# Side-chain replacements in a nanobody modelled against HypC

## The starting design

The starting design was a 126-residue nanobody directed at the hydrogenase isoenzymes formation protein HypC from Vibrio. All structures and effects on binding described here came from computational prediction, and none from laboratory measurement.

Target sequence: MCLCIPSCVIEVRPDTQTALVETMGVVKEVSTHLIAEPVHVGEHLLIHVGFAISKIDQEEARKSLETYQKLMDEIDPEQAWIG

Starting nanobody: QVQLVESGGGLVQAGGSLRLSCAVSGRTFSRLRMGWFRQAPGKEREFVAGILGSGGYTYVADSAKGRFTISRDNAKNSVYLQMDSLKPEDTALYYCAAIDRYTGYDLRTPDEYDYWGQGTQVTVSS

The predicted pose of the binder on its target:
């Protein structure tokens, strides 16, 4: 099982069935052909090996990213105190 | 509280260049998603360019591709818009804006932005 951090859709490219997604400043192009419903900018996707495999609820995505950020701040206390 | 102050606007001849600056106050600058928008008289506010987090990924509207470059300097808490090969149709009030969220945003949509500057006027003469 891979623990996936949610990615936010920043651009949809229906001609190629792909999207650009962003997680914590990192942008990737992913295939959306496994997602039956239309994908929209601002939605969140779980990504596996360059494919979007499901949509994830925005509130659940927010909680996951906040948890990840708190962990990263504990590893680098200087950044955590800055804000 | 995030405050944005634009500068660098002015009058320039077609084909010329300007560099706009946006000074950002706040303790979370490196996590802000930043954008530049413009509004000409009688038109809706239009996305120009955006830049994501400390990673520096940028997106530029089709009308400005190849001519405008967005960048950021996290040490100076500043965002820049370098505008080259300016055209009269670039004449507008230019705004700096920021998204202070991890999720649920669209860089191109003005309603997504949490904070806005006052704007700086760019006028391009023929």
């Amino acid at each position: 099982m891979c623990l996936c951090i949610p990615s936010c859709v920043i651009e949809v490219r229906p001609d190629t069935q792909t999207a650009l997604v962003e997680t914590m400043g990192v942008v990737k192009e992913v295939s959306t052909h496994l997602i039956a419903e239309p994908v929209h900018v601002g939605e969140h996707l779980l990504i596996h090996v360059g494919f979007a495999i499901s949509k994830i609820d925005q509130e659940e995505a927010r909680k996951s990213l906040e948890t990840y950020q708190k962990l990263m701040d504990e590893i680098d206390p200087e950044q955590a105190w800055i804000g | 509280q995030v405050q944005l102050v634009e500068s660098g606007g002015g009058l320039v001849q077609a084909g010329g260049s300007l560099r706009l600056s946006c000074a950002v106050s706040g303790r979370t600058f490196s996590r802000l998603r930043m954008g530049w928008f413009r509004q000409a008289p009688g038109k809706e506010r239009e996305f120009v360019a955006g830049i994501l987090g400390s990673g520096g990924y940028t997106y530029v509207a089709d009308s400005a591709k190849g001519r405008f470059t967005i960048s950021r300097d996290n040490a100076k808490n500043s965002v820049y818009l370098q505008m080259d090969s300016l055209k009269p149709e670039d004449t507008a009030l230019y705004y700096c804006a920021a998204i202070d969220r991890y999720t649920g945003y669209d860089l191109r949509t003005p309603d997504e932005y949490d904070y806005w500057g006052q704007g700086t006027q760019v006028t391009v003469s023929s």

Residues are numbered sequentially along each chain, without an antibody numbering scheme.

All three of the nanobody's binding loops met the target. In CDR1, Arg31 lay against target Gln69 and formed a salt bridge with Asp73, while Arg33 formed one with Glu22. In CDR2, Leu52 also touched Glu22, and Tyr57 covered the target's strand residues Ile10, Leu20 and Val27. CDR3 spanned helix and strands, with Tyr102 and Thr103 against the helix bearing target Leu65, Gly104 at His44, Tyr105 over Cys8 and Ile10, and Asp106 beside Val41.

A script chose the replacements, all in the nanobody. Each mutant was built on, and compared with, the best design so far, called the incumbent.

## Leu52 to Ile and Arg101 to Gln

Replacing Leu52 with Ile and Arg101 with Gln was predicted to impair binding. Leu52 had rested on target Glu22, whereas Arg101, in CDR3, had no persistent partner. The mutant could not be placed reliably, so neither the shifted branch point at 52 nor the lost charge at 101 could be singled out. The starting design remained the incumbent.

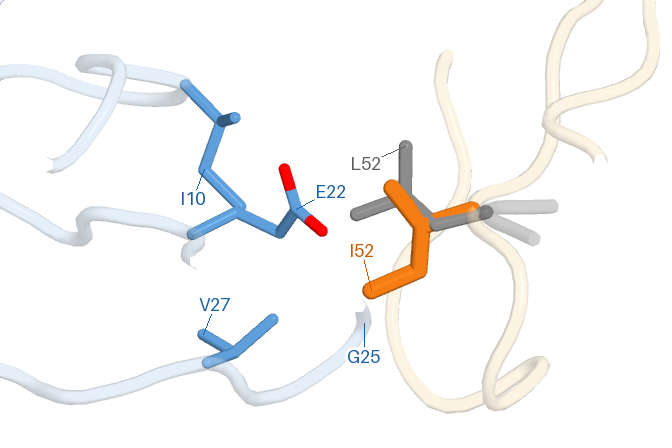
Leu52 to Ile near target Ile10, Glu22, Gly25 and Val27, with the old side chain gray, the new one orange and target residues blue. The close-ups each come from a single predicted structure, whose polar contacts are dashed; the description keeps to bonds found in a majority of the models.

## Tyr102 to Ile

Tyr102 to Ile was computed to be unfavorable. The tyrosine had lain across target Met24 and the helix residues Leu65, Glu66 and Gln69, and without it no dependable binding arrangement emerged. In this background, the shorter isoleucine may have covered too little of that surface. It was not kept.

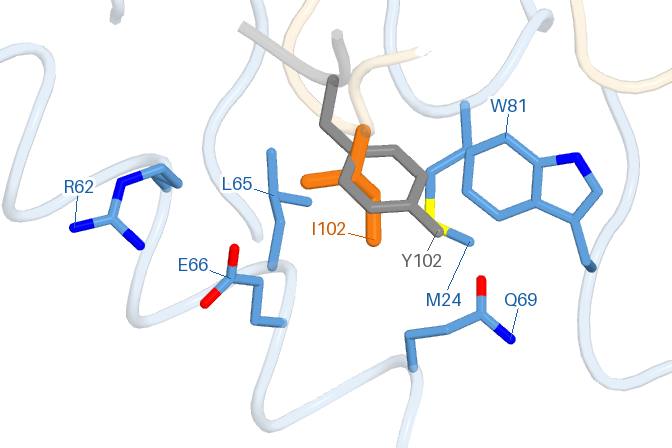
Tyr102 to Ile beside target Met24, Leu65, Glu66 and Gln69.

## Arg101 to Gln and Thr103 to Ala

Arg101 to Gln together with Thr103 to Ala was predicted to impair binding. Only Thr103 had steady contacts, with target His44, Ala61, Arg62 and Leu65. Trimming it might have loosened that packing, but the mutant's position was uncertain and the two effects could not be separated. Both replacements were dropped.

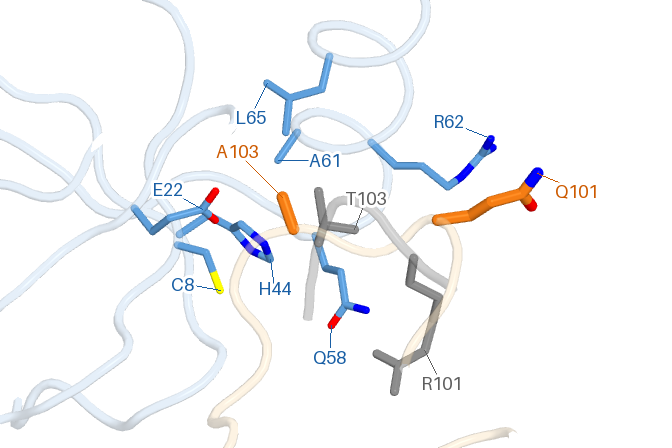
Thr103 to Ala and Arg101 to Gln, laid onto the incumbent's pose, near target His44, Ala61, Arg62 and Leu65.

## Leu52 to Ile and Tyr102 to Ile

Combining Leu52 to Ile with Tyr102 to Ile was predicted to improve binding, and this mutant became the incumbent. Ile52 only grazed target Glu22, Gly25, Val27 and Gly83. Ile102 retained the helix contacts with Leu65, Glu66 and Gln69 and met Trp81 in place of Met24, a suitable neighbor for a hydrocarbon side chain.

The target's C-terminal tail now engaged CDR1 as well. Nanobody Ser30 formed a backbone-to-backbone hydrogen bond with Gly83, Arg31 lay on Trp81, and Arg33 touched Gly83. Meanwhile, nanobody Tyr57 lost target Val27, and Thr103 lost His44 and Ala61. Since Ile102 alone had been unfavorable, its value apparently depended on Ile52, perhaps because the pair made room for the tail.

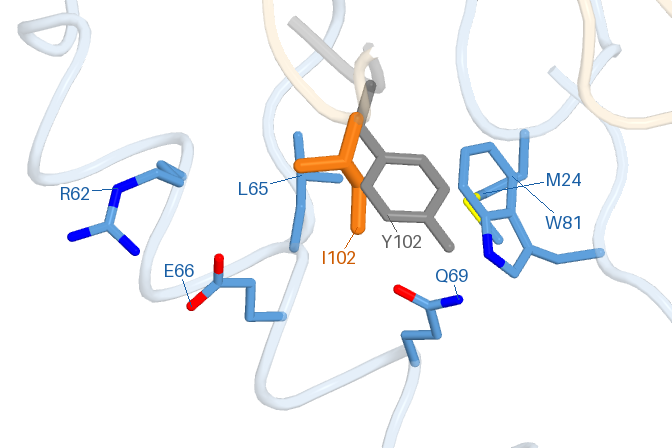
Tyr102 to Ile among target Met24, Leu65, Glu66, Gln69 and Trp81.

## Tyr105 to Phe and Asp106 to Ser

Tyr105 to Phe with Asp106 to Ser was computed to be strongly unfavorable and was discarded. Tyr105 had covered target Cys8 and Ile10 and hydrogen-bonded to Glu22, while Asp106 adjoined Val41. The mutant lacked both the ring's hydroxyl and the neighboring negative charge, and with no credible model of the complex, neither loss could be blamed individually.

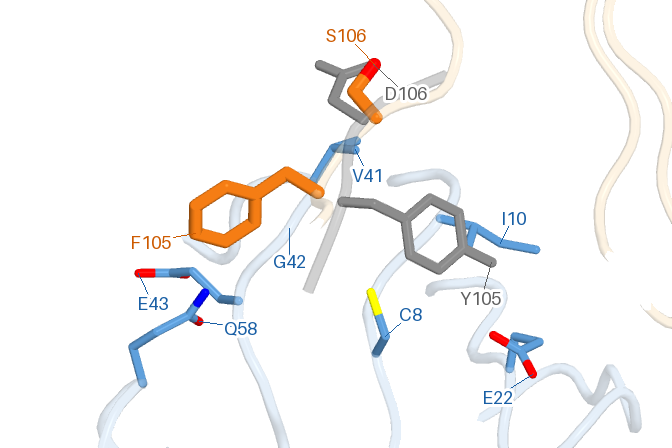
Tyr105 to Phe and Asp106 to Ser, laid onto the incumbent's pose, near target Cys8, Ile10, Glu22 and Val41.

## Arg33 to His and Ile52 to Val

Changing Arg33 to His and Ile52 to Val was predicted to impair binding severely, so the incumbent stood. Arg33 had paired with target Glu22 and touched Gly83, whereas Ile52 made only glancing contacts. Histidine, shorter and mostly uncharged, would be a poor salt-bridge partner. That was a plausible cause, although the mutant had no settled placement and valine may have contributed.

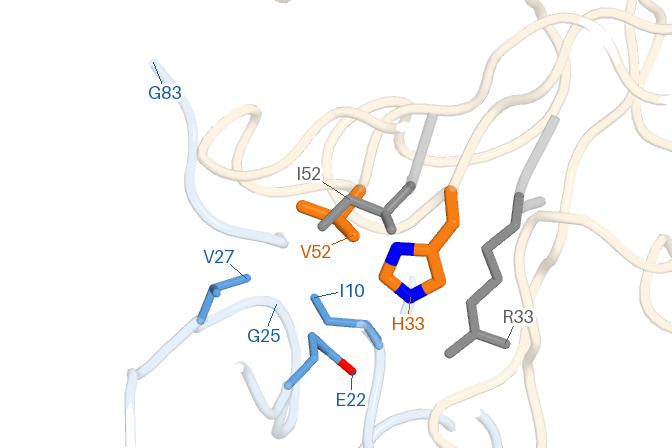
Ile52 to Val and Arg33 to His near target Glu22, Gly25, Val27 and Gly83.

## Ile102 to Tyr and Tyr105 to Phe

A large loss of binding was predicted for Ile102 to Tyr with Tyr105 to Phe, and neither was kept. The first returned a bulky ring to where isoleucine had fitted between the target's helix and Trp81. The second removed the hydroxyl that bonded to target Glu22. No reliable arrangement was found to distinguish their effects.

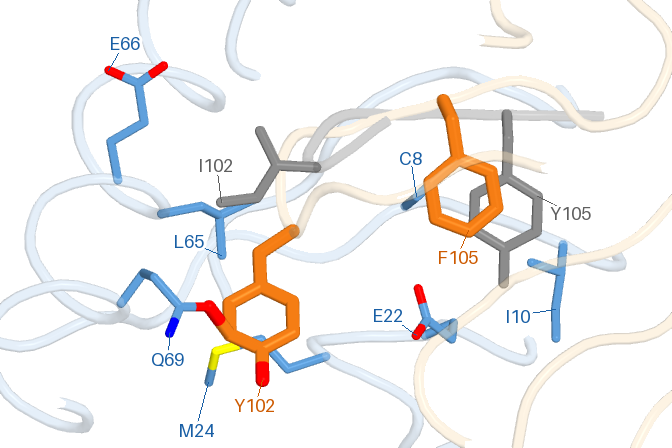
Tyr105 to Phe and Ile102 to Tyr near target Cys8, Ile10, Glu22, Met24 and Leu65.

## Asp106 to Arg

On its own, Asp106 to Arg was computed to be highly unfavorable and was rejected. The aspartate's contact with target Val41 gave way to an ill-defined complex. Arginine reversed the charge and added length, either of which might have disturbed CDR3, but contact with a valine did not explain so large an effect.

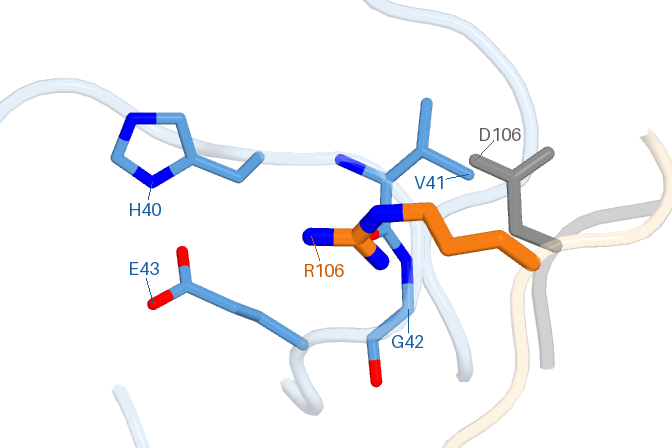
Asp106 to Arg, laid onto the incumbent's pose, beside target His40, Val41, Gly42 and Glu43.

## Gly104 to Pro and Thr109 to Glu

Gly104 to Pro plus Thr109 to Glu was predicted to impair binding greatly, leaving the incumbent unchanged. Gly104 had hydrogen-bonded through its backbone to target His44, while Thr109, further along CDR3, had no lasting contact. Proline restricts the backbone and lacks an amide hydrogen, making it the likelier cause, though the mutant could not be positioned well enough to tell.

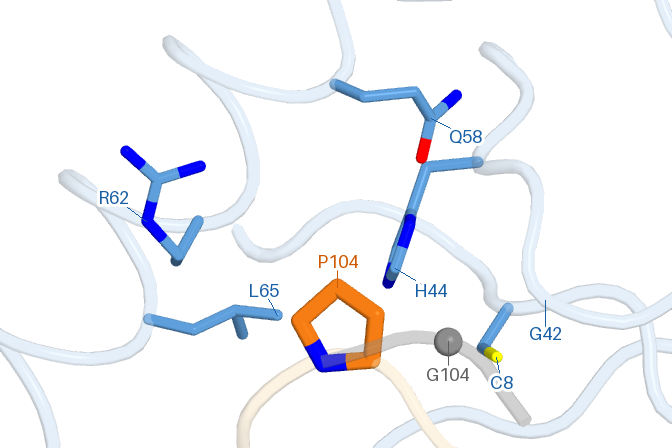
Gly104 to Pro near target Cys8, Gly42, His44 and Gln58.

## Ile102 to Gln and Gly104 to Arg

The pairing of Ile102 to Gln with Gly104 to Arg was computed to be very unfavorable. Glutamine brought a polar amide to the position beside target Leu65 and Trp81, and arginine added bulk where the bare backbone had approached His44. Either could account for the lack of a well-defined complex. The mutant was set aside.

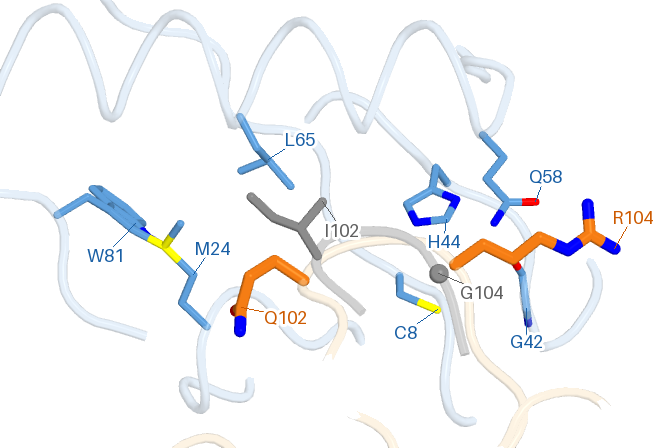
Gly104 to Arg and Ile102 to Gln near target Met24, His44, Leu65 and Trp81.

## Asp106 to Ser

Asp106 to Ser alone was predicted to impair binding substantially and was not retained. Serine scarcely reached target Val41, and although nanobody Thr103 gained a hydrogen bond to His44 and contact with Leu65, these did not compensate. With both a smaller and a larger residue faring badly, the aspartate's charge or its influence on loop shape probably mattered. This replacement could also have accounted for the earlier result with Phe105.

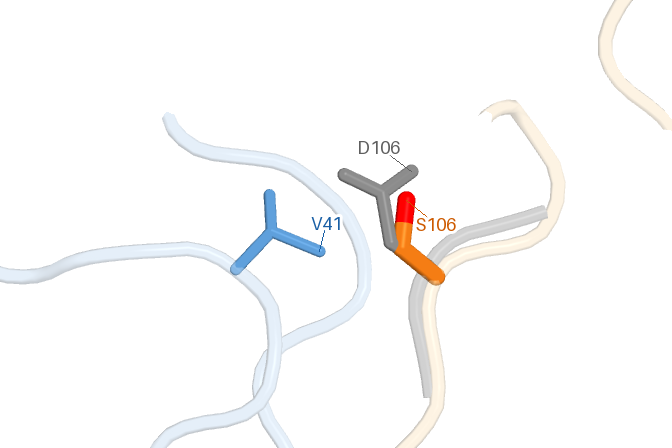
Asp106 to Ser beside target Val41.

## Ser54 to Gln and Tyr57 to Gly

In CDR2, Ser54 to Gln with Tyr57 to Gly was computed to be markedly unfavorable, and the incumbent stayed. Ser54 had nestled against target Gly25 and hydrogen-bonded to its backbone. Tyr57 had covered Ile10 and Leu20 and bonded to Glu11. The mutant had no convincing placement, possibly because glutamine was too long for the first site, glycine left the second uncovered, or both.

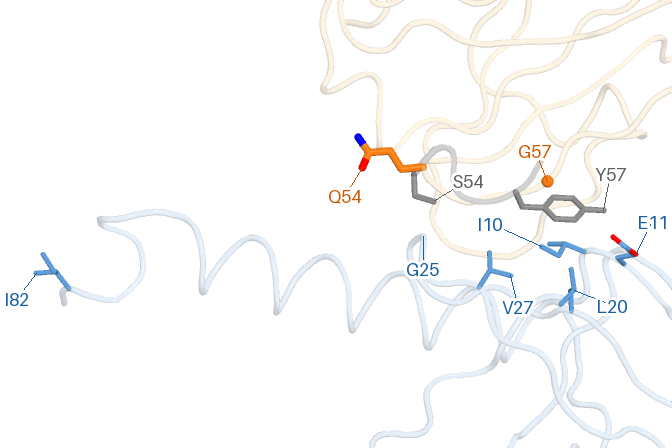
Tyr57 to Gly and Ser54 to Gln near target Ile10, Glu11, Leu20 and Gly25.

## Arg33 to Tyr

The single replacement Arg33 to Tyr was predicted to impair binding sharply and was discarded. Arginine had formed the salt bridge with target Glu22 and lain against Gly83, whereas tyrosine yielded no trustworthy complex. Like the histidine mutant, this suggested that a neutral ring could not substitute for a long, positively charged side chain.

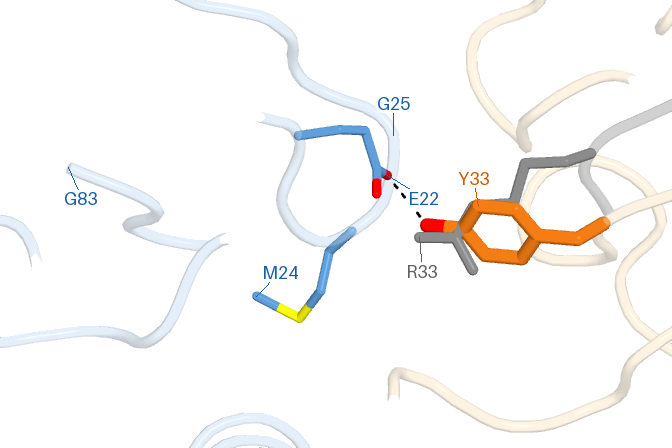
Arg33 to Tyr near target Glu22, Met24, Gly25 and Gly83.

## Ile52 to Arg and Ile102 to Tyr

Ile52 to Arg alongside Ile102 to Tyr was computed to be strongly unfavorable, and both isoleucines stayed. Ile52 had sat lightly near target Glu22 and Gly83, and Ile102 against the helix and Trp81. Larger residues at both positions may have crowded the target's tail, but the mutant's placement was too uncertain to show this.

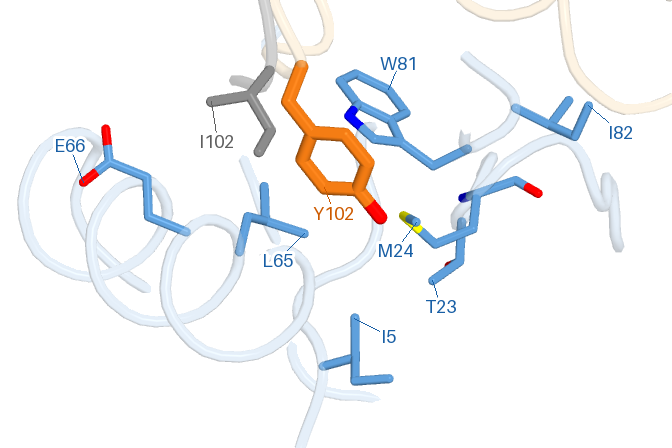
Ile102 to Tyr, laid onto the incumbent's pose, near target Met24, Leu65, Glu66 and Trp81.

## Ser30 to Thr and Gly104 to Val

Binding was predicted to be badly impaired by Ser30 to Thr with Gly104 to Val, which were not kept. Ser30 had hydrogen-bonded to the backbone of target Trp81 and Gly83, and Gly104 to His44. Branching close to the main chain could have disturbed either site, and no clear arrangement emerged. Every mutant lacking Gly104 had now fared poorly, though each carried a second replacement.

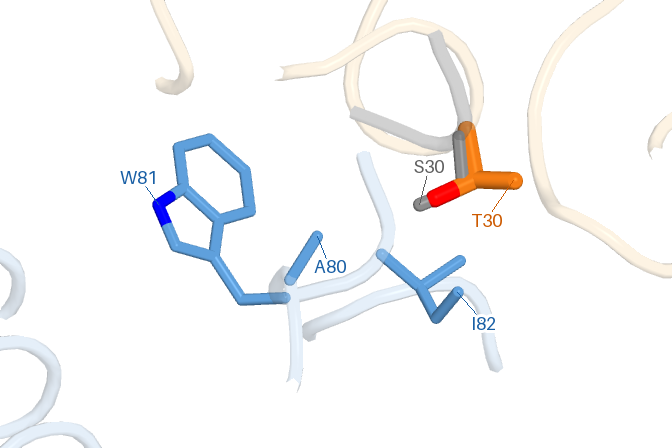
Ser30 to Thr, laid onto the incumbent's pose, beside target Ala80, Trp81 and Ile82.

## Thr103 to Ala and Pro110 to Ala

Thr103 to Ala with Pro110 to Ala was computed to be favorable, and both passed into the new incumbent. Thr103 had by now been hydrogen-bonded to target Gln58 and in contact with Arg62, and alanine kept only the latter. Position 110, in CDR3, had no steady partner before or after. Elsewhere, nanobody Arg31 gained a backbone-to-backbone hydrogen bond with target Trp81.

A subtle relaxation of CDR3 was one possible explanation, but neither replacement could be credited alone. Ala103 had earlier appeared in an unfavorable mutant, so its background or partner evidently mattered.

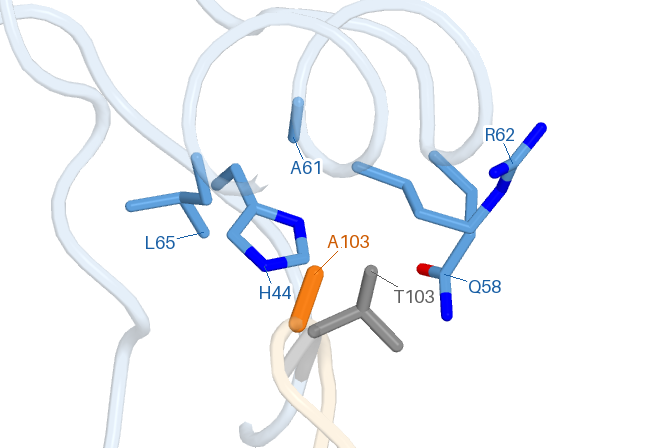
Thr103 to Ala near target His44, Gln58, Ala61, Arg62 and Leu65.

## Tyr105 to Ala

Tyr105 to Ala was predicted to improve binding and was carried forward. The tyrosine's packing on target Cys8 and Ile10 and its hydrogen bond to Glu22 disappeared, and alanine merely brushed Cys8, Gly42 and Gln58. However, nanobody Tyr59 now lay on Ile10 and Val41 and hydrogen-bonded to the Ile10 backbone. Nanobody Ser30 and Arg31 lost their hydrogen bonds to target Trp81, and Ile102 lost contact with Glu66.

Removing the ring seems to have let Tyr59 approach the target's strand. The bond from position 105 to Glu22 was dispensable here, so its loss was a doubtful explanation for the Phe105 mutants.

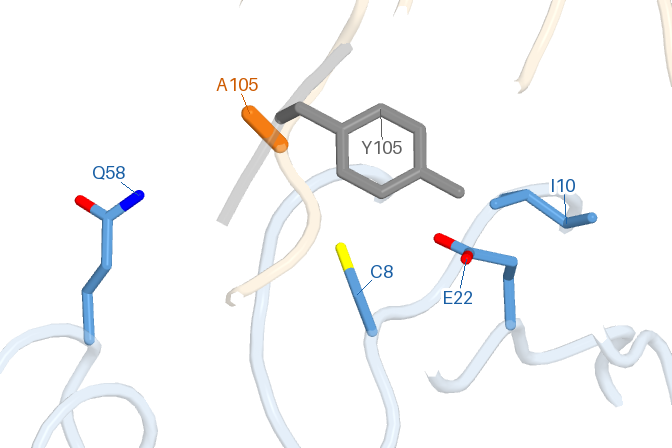
Tyr105 to Ala near target Cys8, Ile10, Glu22 and Gln58.

## Arg101 to Gln and Thr109 to Asp

Arg101 to Gln with Thr109 to Asp was computed to be essentially neutral, so the incumbent was retained. Position 101 exchanged faint contacts with target Gln58 and Trp81 for faint ones with Arg62 and Trp81, and position 109 still had no stable partner. Nanobody Tyr57 took over the hydrogen bond to the target's Ile10 backbone but lost its packing on Glu11. Tyr59 left Ile10, and nanobody Glu112 bonded to target Gln58. These gains and losses apparently balanced.

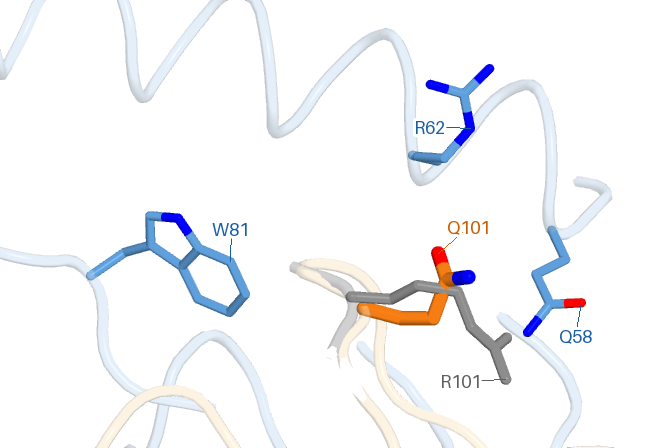
Arg101 to Gln near target Gln58, Arg62 and Trp81.

## The resulting design

The best design overall carried Leu52 to Ile, Tyr102 to Ile, Thr103 to Ala, Tyr105 to Ala and Pro110 to Ala. It was predicted to bind far better than the starting design, with a confidently modelled interface.

Final nanobody: QVQLVESGGGLVQAGGSLRLSCAVSGRTFSRLRMGWFRQAPGKEREFVAGIIGSGGYTYVADSAKGRFTISRDNAKNSVYLQMDSLKPEDTALYYCAAIDRIAGADLRTADEYDYWGQGTQVTVSS

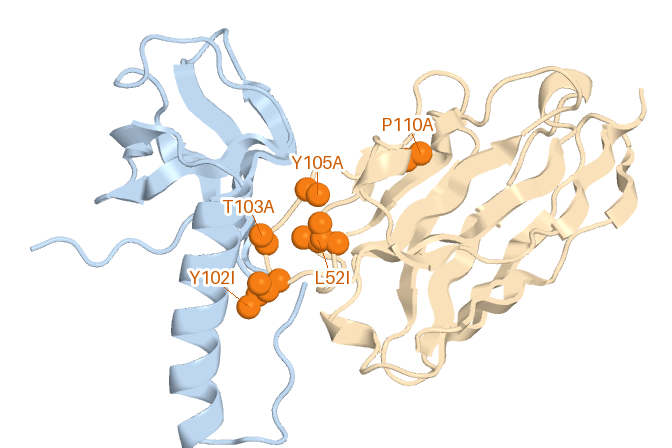
The whole final complex, with the target pale blue, the nanobody pale orange and side chains that differ from the start as orange spheres.

## What HypC wants from a binder

On the target's strands, the predictions favored a long positive side chain at binder position 33 to pair with Glu22, and tyrosines at 57 and 59 to cover Ile10, Leu20 and Val41 while hydrogen-bonding to Glu11 and the Ile10 backbone. A small polar residue, binder Ser54, suited target Gly25.

Between the helix and the tail, they favored compact, hydrophobic Ile102 against target Met24, Leu65, Gln69 and Trp81, provided it was accompanied by Ile52. Binder Arg31 lay on Trp81, and the backbones of Ser30 and Gly53 held target Gly83. The middle of CDR3 did best with small residues: Ala103 against target Arg62, Gly104 bonded to His44, and Ala105 apparently leaving room for Tyr59. Beside target Val41, which binder Arg108 also touched, aspartate was preferred at 106.

The clearest things to avoid were tyrosine at 33 and serine or arginine at 106, each predicted to be very costly alone. Side chains at 104, larger residues at 52 and 102, and loss of the Tyr57 ring were also disfavored, although that evidence came from paired replacements.